# A minibinder for a Defence against restriction A C-terminal domain-containing protein

The binder covers one face and an exposed edge of a β-sheet in the target, a Defence against restriction A C-terminal domain-containing protein from Eubacteriales. Its first helix lies across the face, and its second strand pairs with the edge.

Target: MSILNNAYGDTIEARLRYIGATDIRKVHGILYFIEFEIDNNLKVSYTYNINAKNKYFLQRIKPYPIPEGVFEKEYEVVSFIEKDIKKFTNAKKSNNFDLFLKINNELNTICLDIEKLFLNYNIDKMDLERLKAELDDILNLFENSKKRSPKINMDNK

Starting binder: GRFDDDEDEQIMAIVMQMLSQFFEILLEHGDSPEDREELLELIAEAIAEELRQYFGDDVRVDLSQDGNVIDVTIVIASRRR

Predicted complex (target, then binder):
């Protein structure tokens, strides 16, 4: 244990207690950022954090943000990233890849905008019901497209 | 305990999500120590403001960057009743 943690590292906490804070919670984390470039024009990037129980929290940032999961071992994170890069390398070959990226980026924008809309405006119930109906139509489109489309068979060795 | 650890994980997930929006800007401005420190302070305040909306407490965020690693310290102080 460092003497500095006892004398200097907690100066902010001590100052907060001095001015009257009664419950102080400190959260510390180290975030790692990793970036790959596929064929000089597609960036795939990740961030991960290791918590106090040595669990790894992994998020993909690019080409569109998505939480990937919680892992117990570093090699599982590496293995996941390796497989994810392979999937993107293959998917990039599709004529539909650019459209796929645009759709996912728009979905992320919609998620952010819905939250801002509801939290900052007194929104009419009819507008919310209309929005829900449009989202339901999109979900039905996903299900119908899945039924018409052959699966990509990655498990055939 | 264990419940507090789950909330710490949720806090860090929010920070990770917000930092992903700024990471390219951090890499582009990494050549000037003054510009980097100023940018980190602006991002830290943006994160603190977002966390204050989630928790309703006084929140302070401190960020330091070394290459592709960002050290994050978050202090949440509950107010008196």

All structures and binding effects here come from computation, with no laboratory testing. Each candidate is made from the reference, the best design so far. Substitutions are always in the binder, and the residues they contact belong to the target.

## Candidate 1

The substitutions are p.Asp8Ser, p.Phe23Val and p.Asn68Ile. On the first helix, Asp8 salt-bridges target Arg25 and Phe23 rests against Phe33, whose backbone bonds to the loop residue Asn68.

Our model suggests that the set hinders recognition. No reliable pose emerges; losing aromatic packing and a side-chain hydrogen bond may loosen the hold around Phe33.

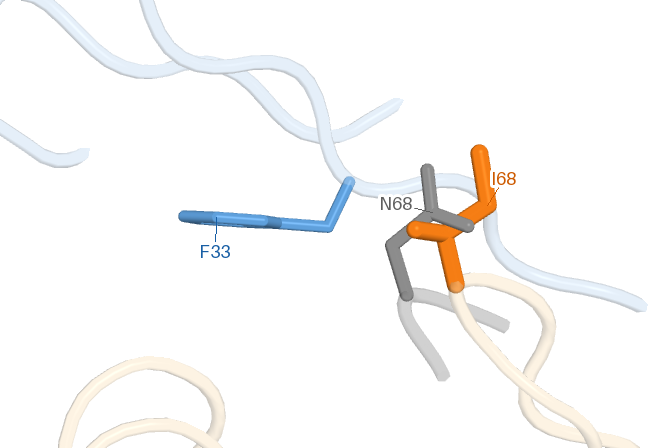
Binder p.Asn68Ile beside target Phe33, with the old side chain gray, the new one orange and target residues blue. Dashes in these pictures mark polar contacts in a single prediction; the text goes by what most predictions agree on, which may be fewer bonds.

## Candidate 2

This candidate combines p.Glu7Gly, p.Ile74Phe and p.Arg79Met. Glu7 salt-bridges target Arg25, Ile74 pairs with the Val27 backbone, and Arg79 grazes Thr22.

With these changes, binding would probably be severely compromised. The binder's placement becomes uncertain. Glycine may weaken the helix, and phenylalanine may crowd the paired strands.

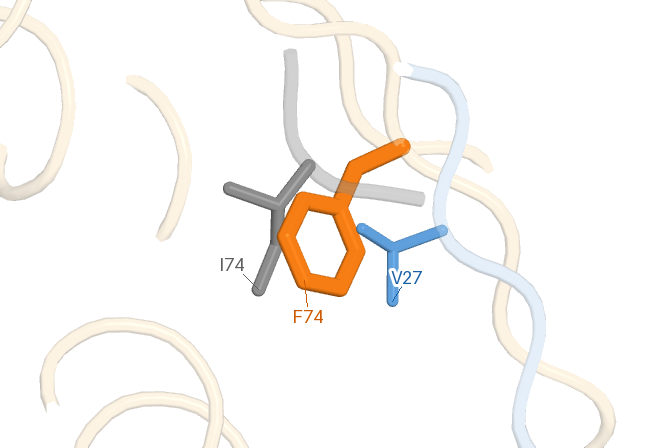
p.Ile74Phe beside target Val27.

## Candidate 3

Here p.Ala13His and p.Tyr54Asn alter helix residues that brush target Gln59 and Glu115, while p.Ile76Glu alters a backbone partner of Arg25.

Of the two designs, the reference is the better predicted binder. The candidate has no dependable pose. Glutamate suits strands less than isoleucine does, which may contribute.

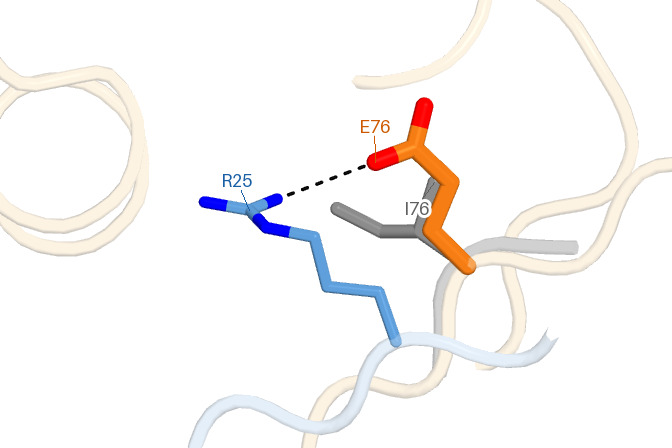
p.Ile76Glu beside target Arg25.

## Candidate 4

The substitutions are p.Val15Gln, p.Phe23Met and p.Val75Glu. Val15 lightly touches target Leu31, Phe23 lies against Phe33, and Val75 skims Leu16 and Ile24 through Lys26.

Our model suggests that they greatly hinder recognition. No trustworthy complex forms, perhaps because polar groups now sit near hydrophobic target side chains.

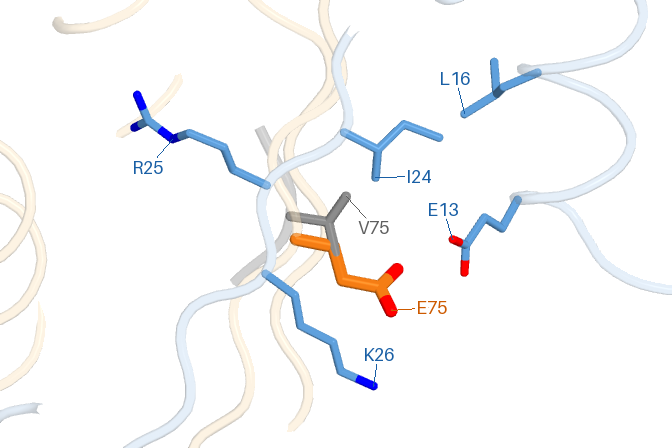
p.Val75Glu with target Glu13, Leu16, Ile24, Arg25 and Lys26.

## Candidate 5

This set is p.Asp5Glu, p.Asn68Phe and p.Val72Ser. Asp5 salt-bridges target Lys53, Asn68 bonds to the Phe33 backbone, and Val72 pairs with Gly29 while touching Leu31.

Binding would probably be badly compromised. The pose is unresolved, but serine offers Leu31 little hydrophobic surface, and phenylalanine cannot replace asparagine's side-chain hydrogen bond.

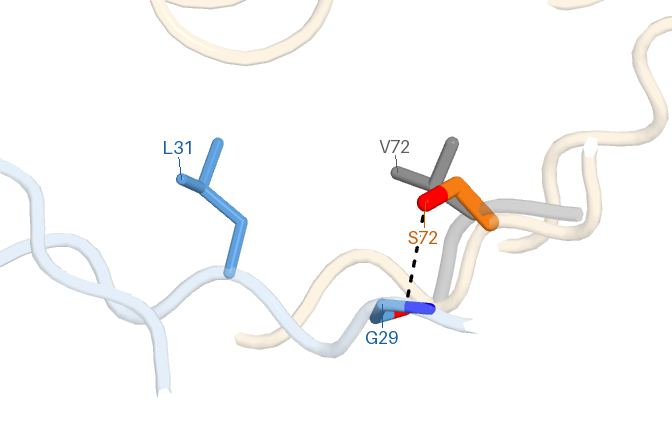
p.Val72Ser with target Gly29 and Leu31.

## Candidate 6

The single substitution p.Met16Arg changes a helix residue lying against target Leu31, Thr47, Tyr48, Asn49 and Gln59.

Between candidate and reference, the candidate is the better predicted binder, and it becomes the reference. Arg16 keeps contact with Leu31 and Thr47, hydrogen-bonds to Asn49 and salt-bridges Glu68. Its long stem probably stands in for methionine while its charged tip reaches polar partners.

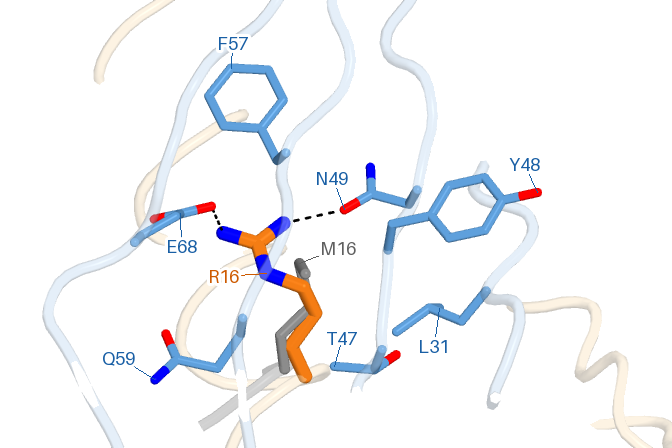
p.Met16Arg among target Leu31, Thr47, Tyr48, Asn49, Phe57, Gln59 and Glu68.

## Candidate 7

The first helix receives p.Asp4Gly, p.Glu9Leu and p.Leu19Phe. Asp4 makes a backbone hydrogen bond to target Arg25, Glu9 bonds to Asn51 and touches Phe57, and Leu19 meets Leu31.

Our model suggests that recognition is strongly hindered. No credible pose remains. Leucine's inability to bond with Asn51 is one possible cause, and added bulk near Leu31 another.

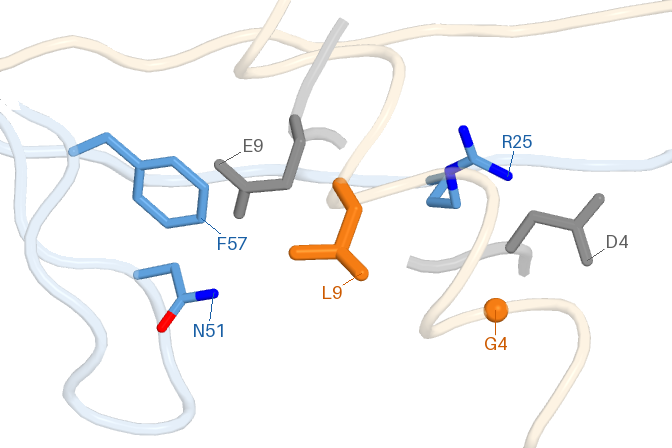
p.Glu9Leu and p.Asp4Gly with target Arg25, Asn51 and Phe57.

## Candidate 8

This candidate carries p.Asp8Ala, p.Asp62His and p.Arg79Thr. Asp8 salt-bridges target Arg25, Asp62 has no lasting contact, and Arg79 bonds to the Ile19 backbone.

Binding would probably be almost untouched, so the reference stays. Ala8 and Thr79 only graze the target, and His62 stays clear. The lost bonds may be dispensable, or offset as binder Gly1 and Phe3 gain contacts.

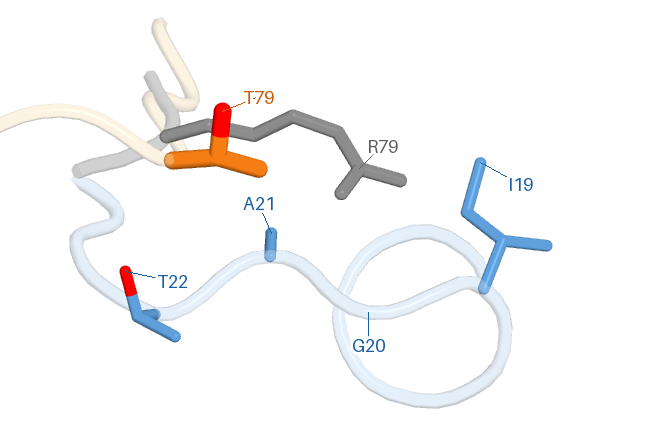
p.Arg79Thr beside target Ile19, Gly20, Ala21 and Thr22.

## Candidate 9

The substitutions are p.Arg16Lys, p.Val69Ile and p.Ser78Tyr. Arg16 reaches target Asn49 and Glu68, Val69 leans on Tyr32, and Ser78 pairs with the backbone of Thr22 and Asp23.

Neither candidate nor reference is clearly the better predicted binder. These contacts all survive, and Tyr78 adds a hydrogen bond to Arg25. Lysine apparently does arginine's job, being likewise long and positive.

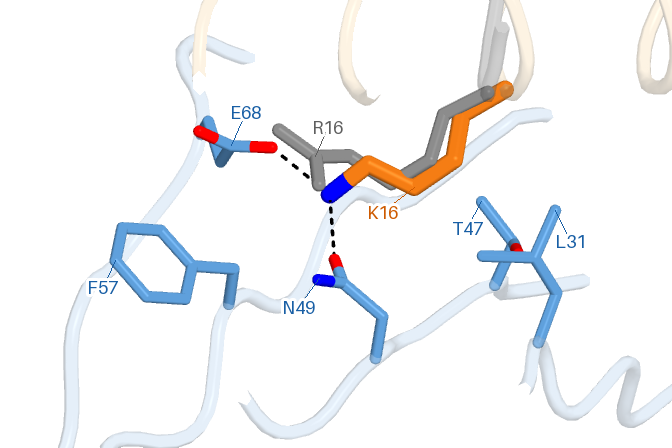
p.Arg16Lys among target Leu31, Thr47, Asn49, Phe57 and Glu68.

## Candidate 10

Here p.Arg79Thr appears alone, replacing the loop residue that bonds to the target's Ile19 backbone.

Our model suggests that it has little effect on recognition. Thr79 merely brushes Gly20 and Ala21, so arginine's bond seems to contribute little.

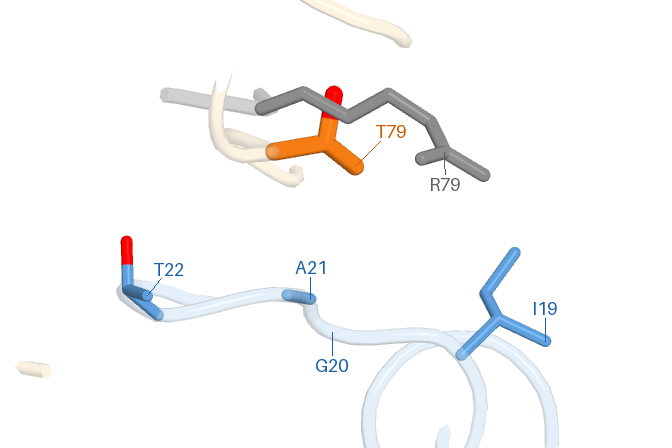
p.Arg79Thr with target Ile19 through Thr22.

## Candidate 11

This set is p.Asp62Arg, p.Ile70Val and p.Arg79Ser. Asp62, on the first strand, has no stable contact. Ile70 pairs with target Leu31 and touches Phe33, and Arg79 bonds to Ile19.

Binding would probably be improved, and all three substitutions enter the reference. Arg62 reaches Tyr8, Val70 retains isoleucine's contacts, and Ser79 scarcely meets the target. Binder Val75 also settles against Ile12. The strands may fit more snugly, but no single change can be credited.

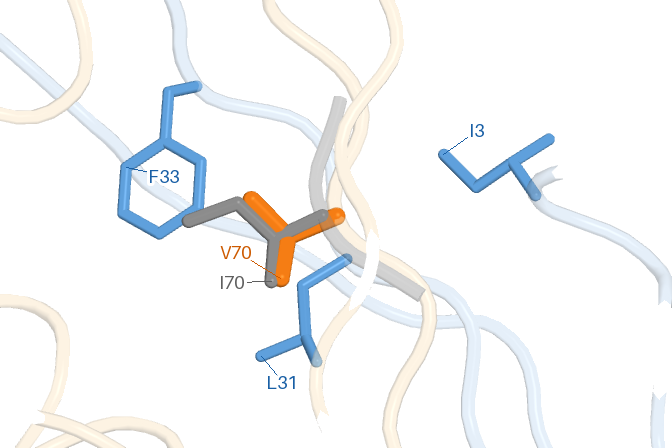
p.Ile70Val with target Ile3, Leu31 and Phe33.

## Candidate 12

The substitutions are p.Asp8Gln, p.Phe23Tyr and p.Ile74Val. Asp8 salt-bridges target Arg25, Phe23 nestles among Phe33, Glu35, Ser45 and Ile61, and Ile74 both pairs with and leans on Val27.

Neither design has a clear predicted advantage. Gln8 loses the bridge, Tyr23 still meets Phe33, and Val74 keeps the backbone bond. Preserving the ring and the strand pairing may be enough.

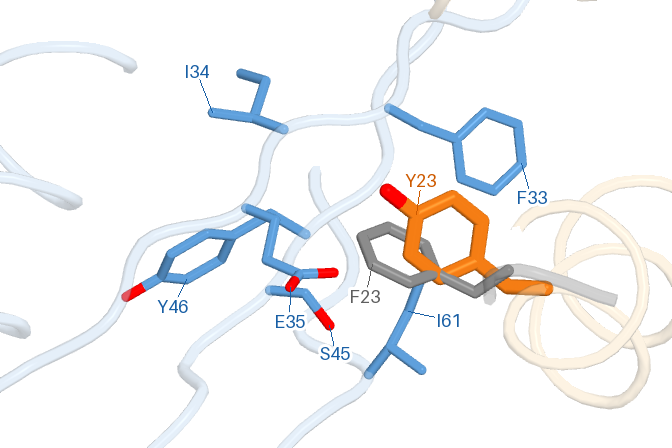
p.Phe23Tyr among target Phe33, Ile34, Glu35, Ser45, Tyr46 and Ile61.

## Candidate 13

The second strand receives p.Val69Trp, p.Val72Phe and p.Ala77Met. Val69 touches target Tyr32, Val72 sits against Gly29 and Leu31, and Ala77 meets Leu16.

Our model suggests that the set hinders recognition. Trp69 adds Ile30 and Met77 keeps Leu16, but Phe72 trades Leu31 for His28 and Ile30. Binder Met12 loses Gly29 and Leu31, suggesting that the extra bulk disturbs the helix's seating.

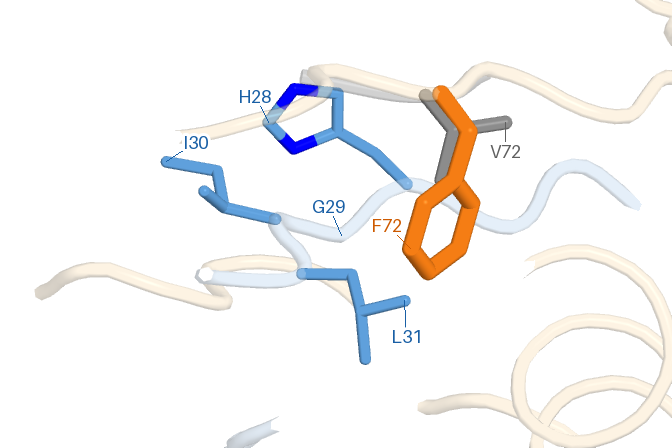
p.Val72Phe with target His28, Gly29, Ile30 and Leu31.

## Candidate 14

This candidate combines p.Asp4Trp, p.Glu9Leu and p.Arg60Val. Asp4 bonds to target Arg25, Glu9 bonds to Asn51 beside Phe57, and Arg60 rests on Ile12.

Binding would probably be compromised. Trp4 and Val60 make no lasting contact, while Leu9 touches Asn51 and Phe57 without a hydrogen bond. Lost polar anchoring may matter, though positions 4 and 9 again change together.

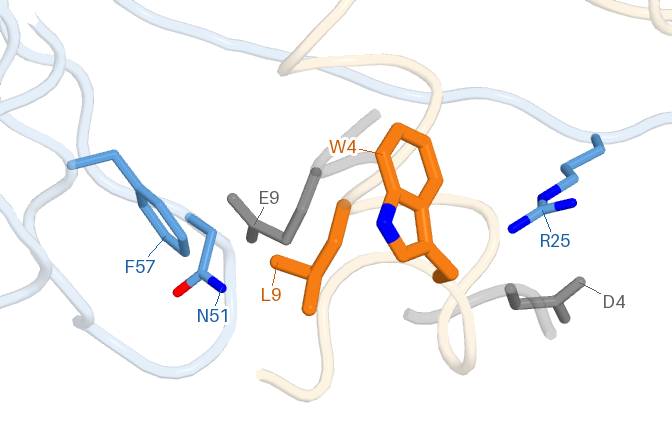
p.Glu9Leu and p.Asp4Trp with target Arg25, Asn51 and Phe57.

## Candidate 15

The substitutions are p.Asp5Gly, p.Arg62Gln and p.Asp71Tyr. Asp5 salt-bridges target Lys53, Arg62 touches Tyr8, and Asp71 hydrogen-bonds to His28.

Neither design is predicted to bind appreciably better. Gly5 lets go, Gln62 keeps Tyr8, and Tyr71 turns to Ile30. Binder Thr73 takes over the bond to His28, possibly compensating.

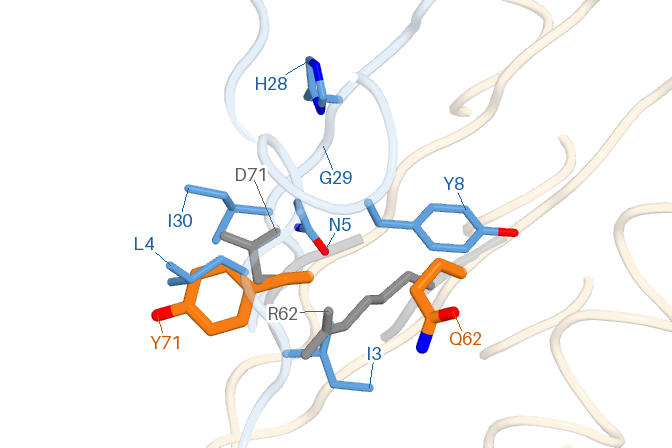
p.Asp71Tyr and p.Arg62Gln with target residues including Tyr8, His28 and Ile30.

## Candidate 16

Here p.Asp8Val replaces a partner of target Arg25 and Val27, while p.Glu37Trp and p.Asp66Val alter residues with no persistent contact.

Our model suggests that recognition is essentially unaffected. Val8 keeps Val27, and the other two stay off the target. The salt bridge from position 8 again looks optional.

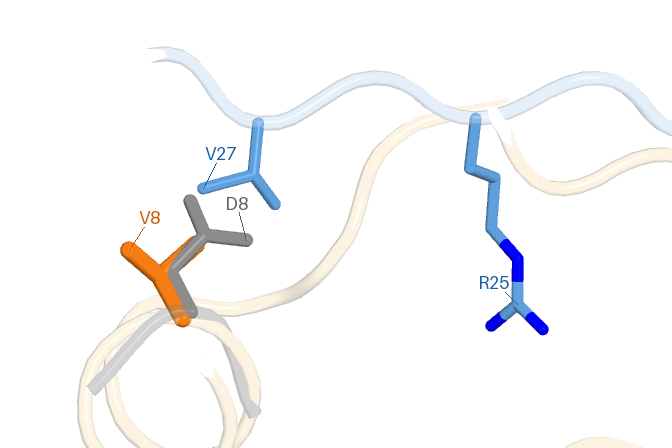
p.Asp8Val with target Arg25 and Val27.

## Candidate 17

This set is p.Arg62Val, p.Asp71Glu and p.Ile74Met. The original residues contact target Tyr8, His28 and Val27, respectively.

Binding would probably be largely untouched. Glu71 and Met74 preserve their contacts, likely because their chemistry is similar. Val62 loses Tyr8, which therefore seems inessential.

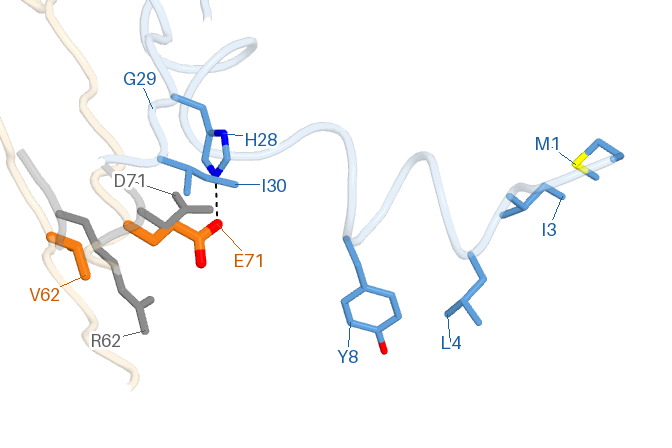
p.Asp71Glu and p.Arg62Val with target residues including Tyr8, His28 and Ile30.

## Candidate 18

The substitutions are p.Gly1Ser, p.Glu9Asp and p.Glu28His. Binder Gly1 and Glu28 are loop residues without steady contacts, while Glu9 bonds to target Asn51 and touches Phe57.

The candidate is the better predicted binder and replaces the reference. Ser1 and His28 remain off the target. Asp9 keeps both contacts and also lies against Asn51. The shorter acid may fit better, although this small difference does not establish the cause.

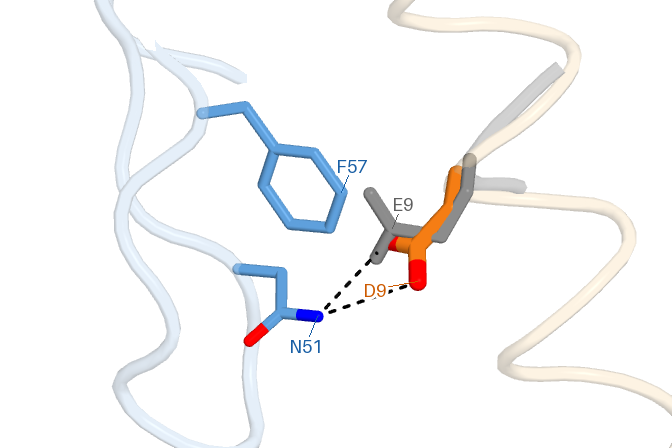
p.Glu9Asp with target Asn51 and Phe57.

## The best design

Candidate 18 is the best overall, with a confidently modelled interface and far better predicted binding than the start. It carries p.Gly1Ser, p.Glu9Asp, p.Met16Arg, p.Glu28His, p.Asp62Arg, p.Ile70Val and p.Arg79Ser.

Final binder: SRFDDDEDDQIMAIVRQMLSQFFEILLHHGDSPEDREELLELIAEAIAEELRQYFGDDVRVRLSQDGNVVDVTIVIASSRR

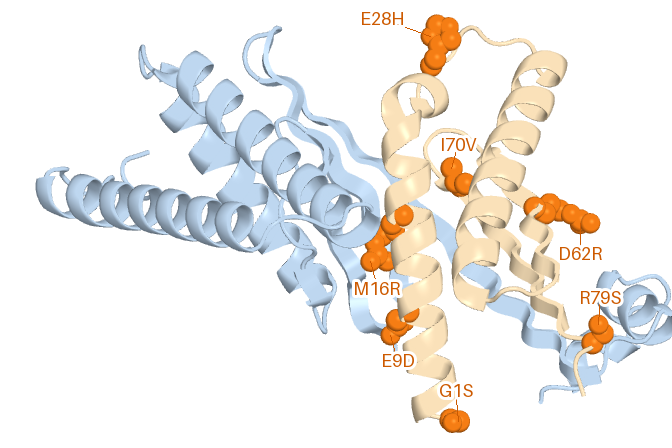
The final complex, with the target pale blue, the binder pale orange and side chains that differ from the start as orange spheres.

## What the target wants

The predictions favor a binder strand whose positions 68, 70, 72, 74, 76 and 78 pair with the target's edge from Phe33 back to Thr22. Asparagine suits position 68, valine suits 70 and 72, and 74 accepts isoleucine, valine or methionine.

On the helix, they favor a long, positive side chain at 16, spanning target Leu31, Asn49 and Glu68; this is the only gain traced to one substitution. They also favor an acid at 9 for Asn51, aspartate at 4 near Arg25, and hydrophobic residues at 12, 15 and 19 over Leu31. An aromatic ring suits 23, beside Phe33. Binder positions 8, 62, 71 and 79 tolerate variety.

Changes to avoid, all inferred from combined substitutions, are phenylalanine at 72 or 74, serine at 72, glutamate at 75 or 76, hydrophobic residues at 9 or 68, and loss of the ring at 23.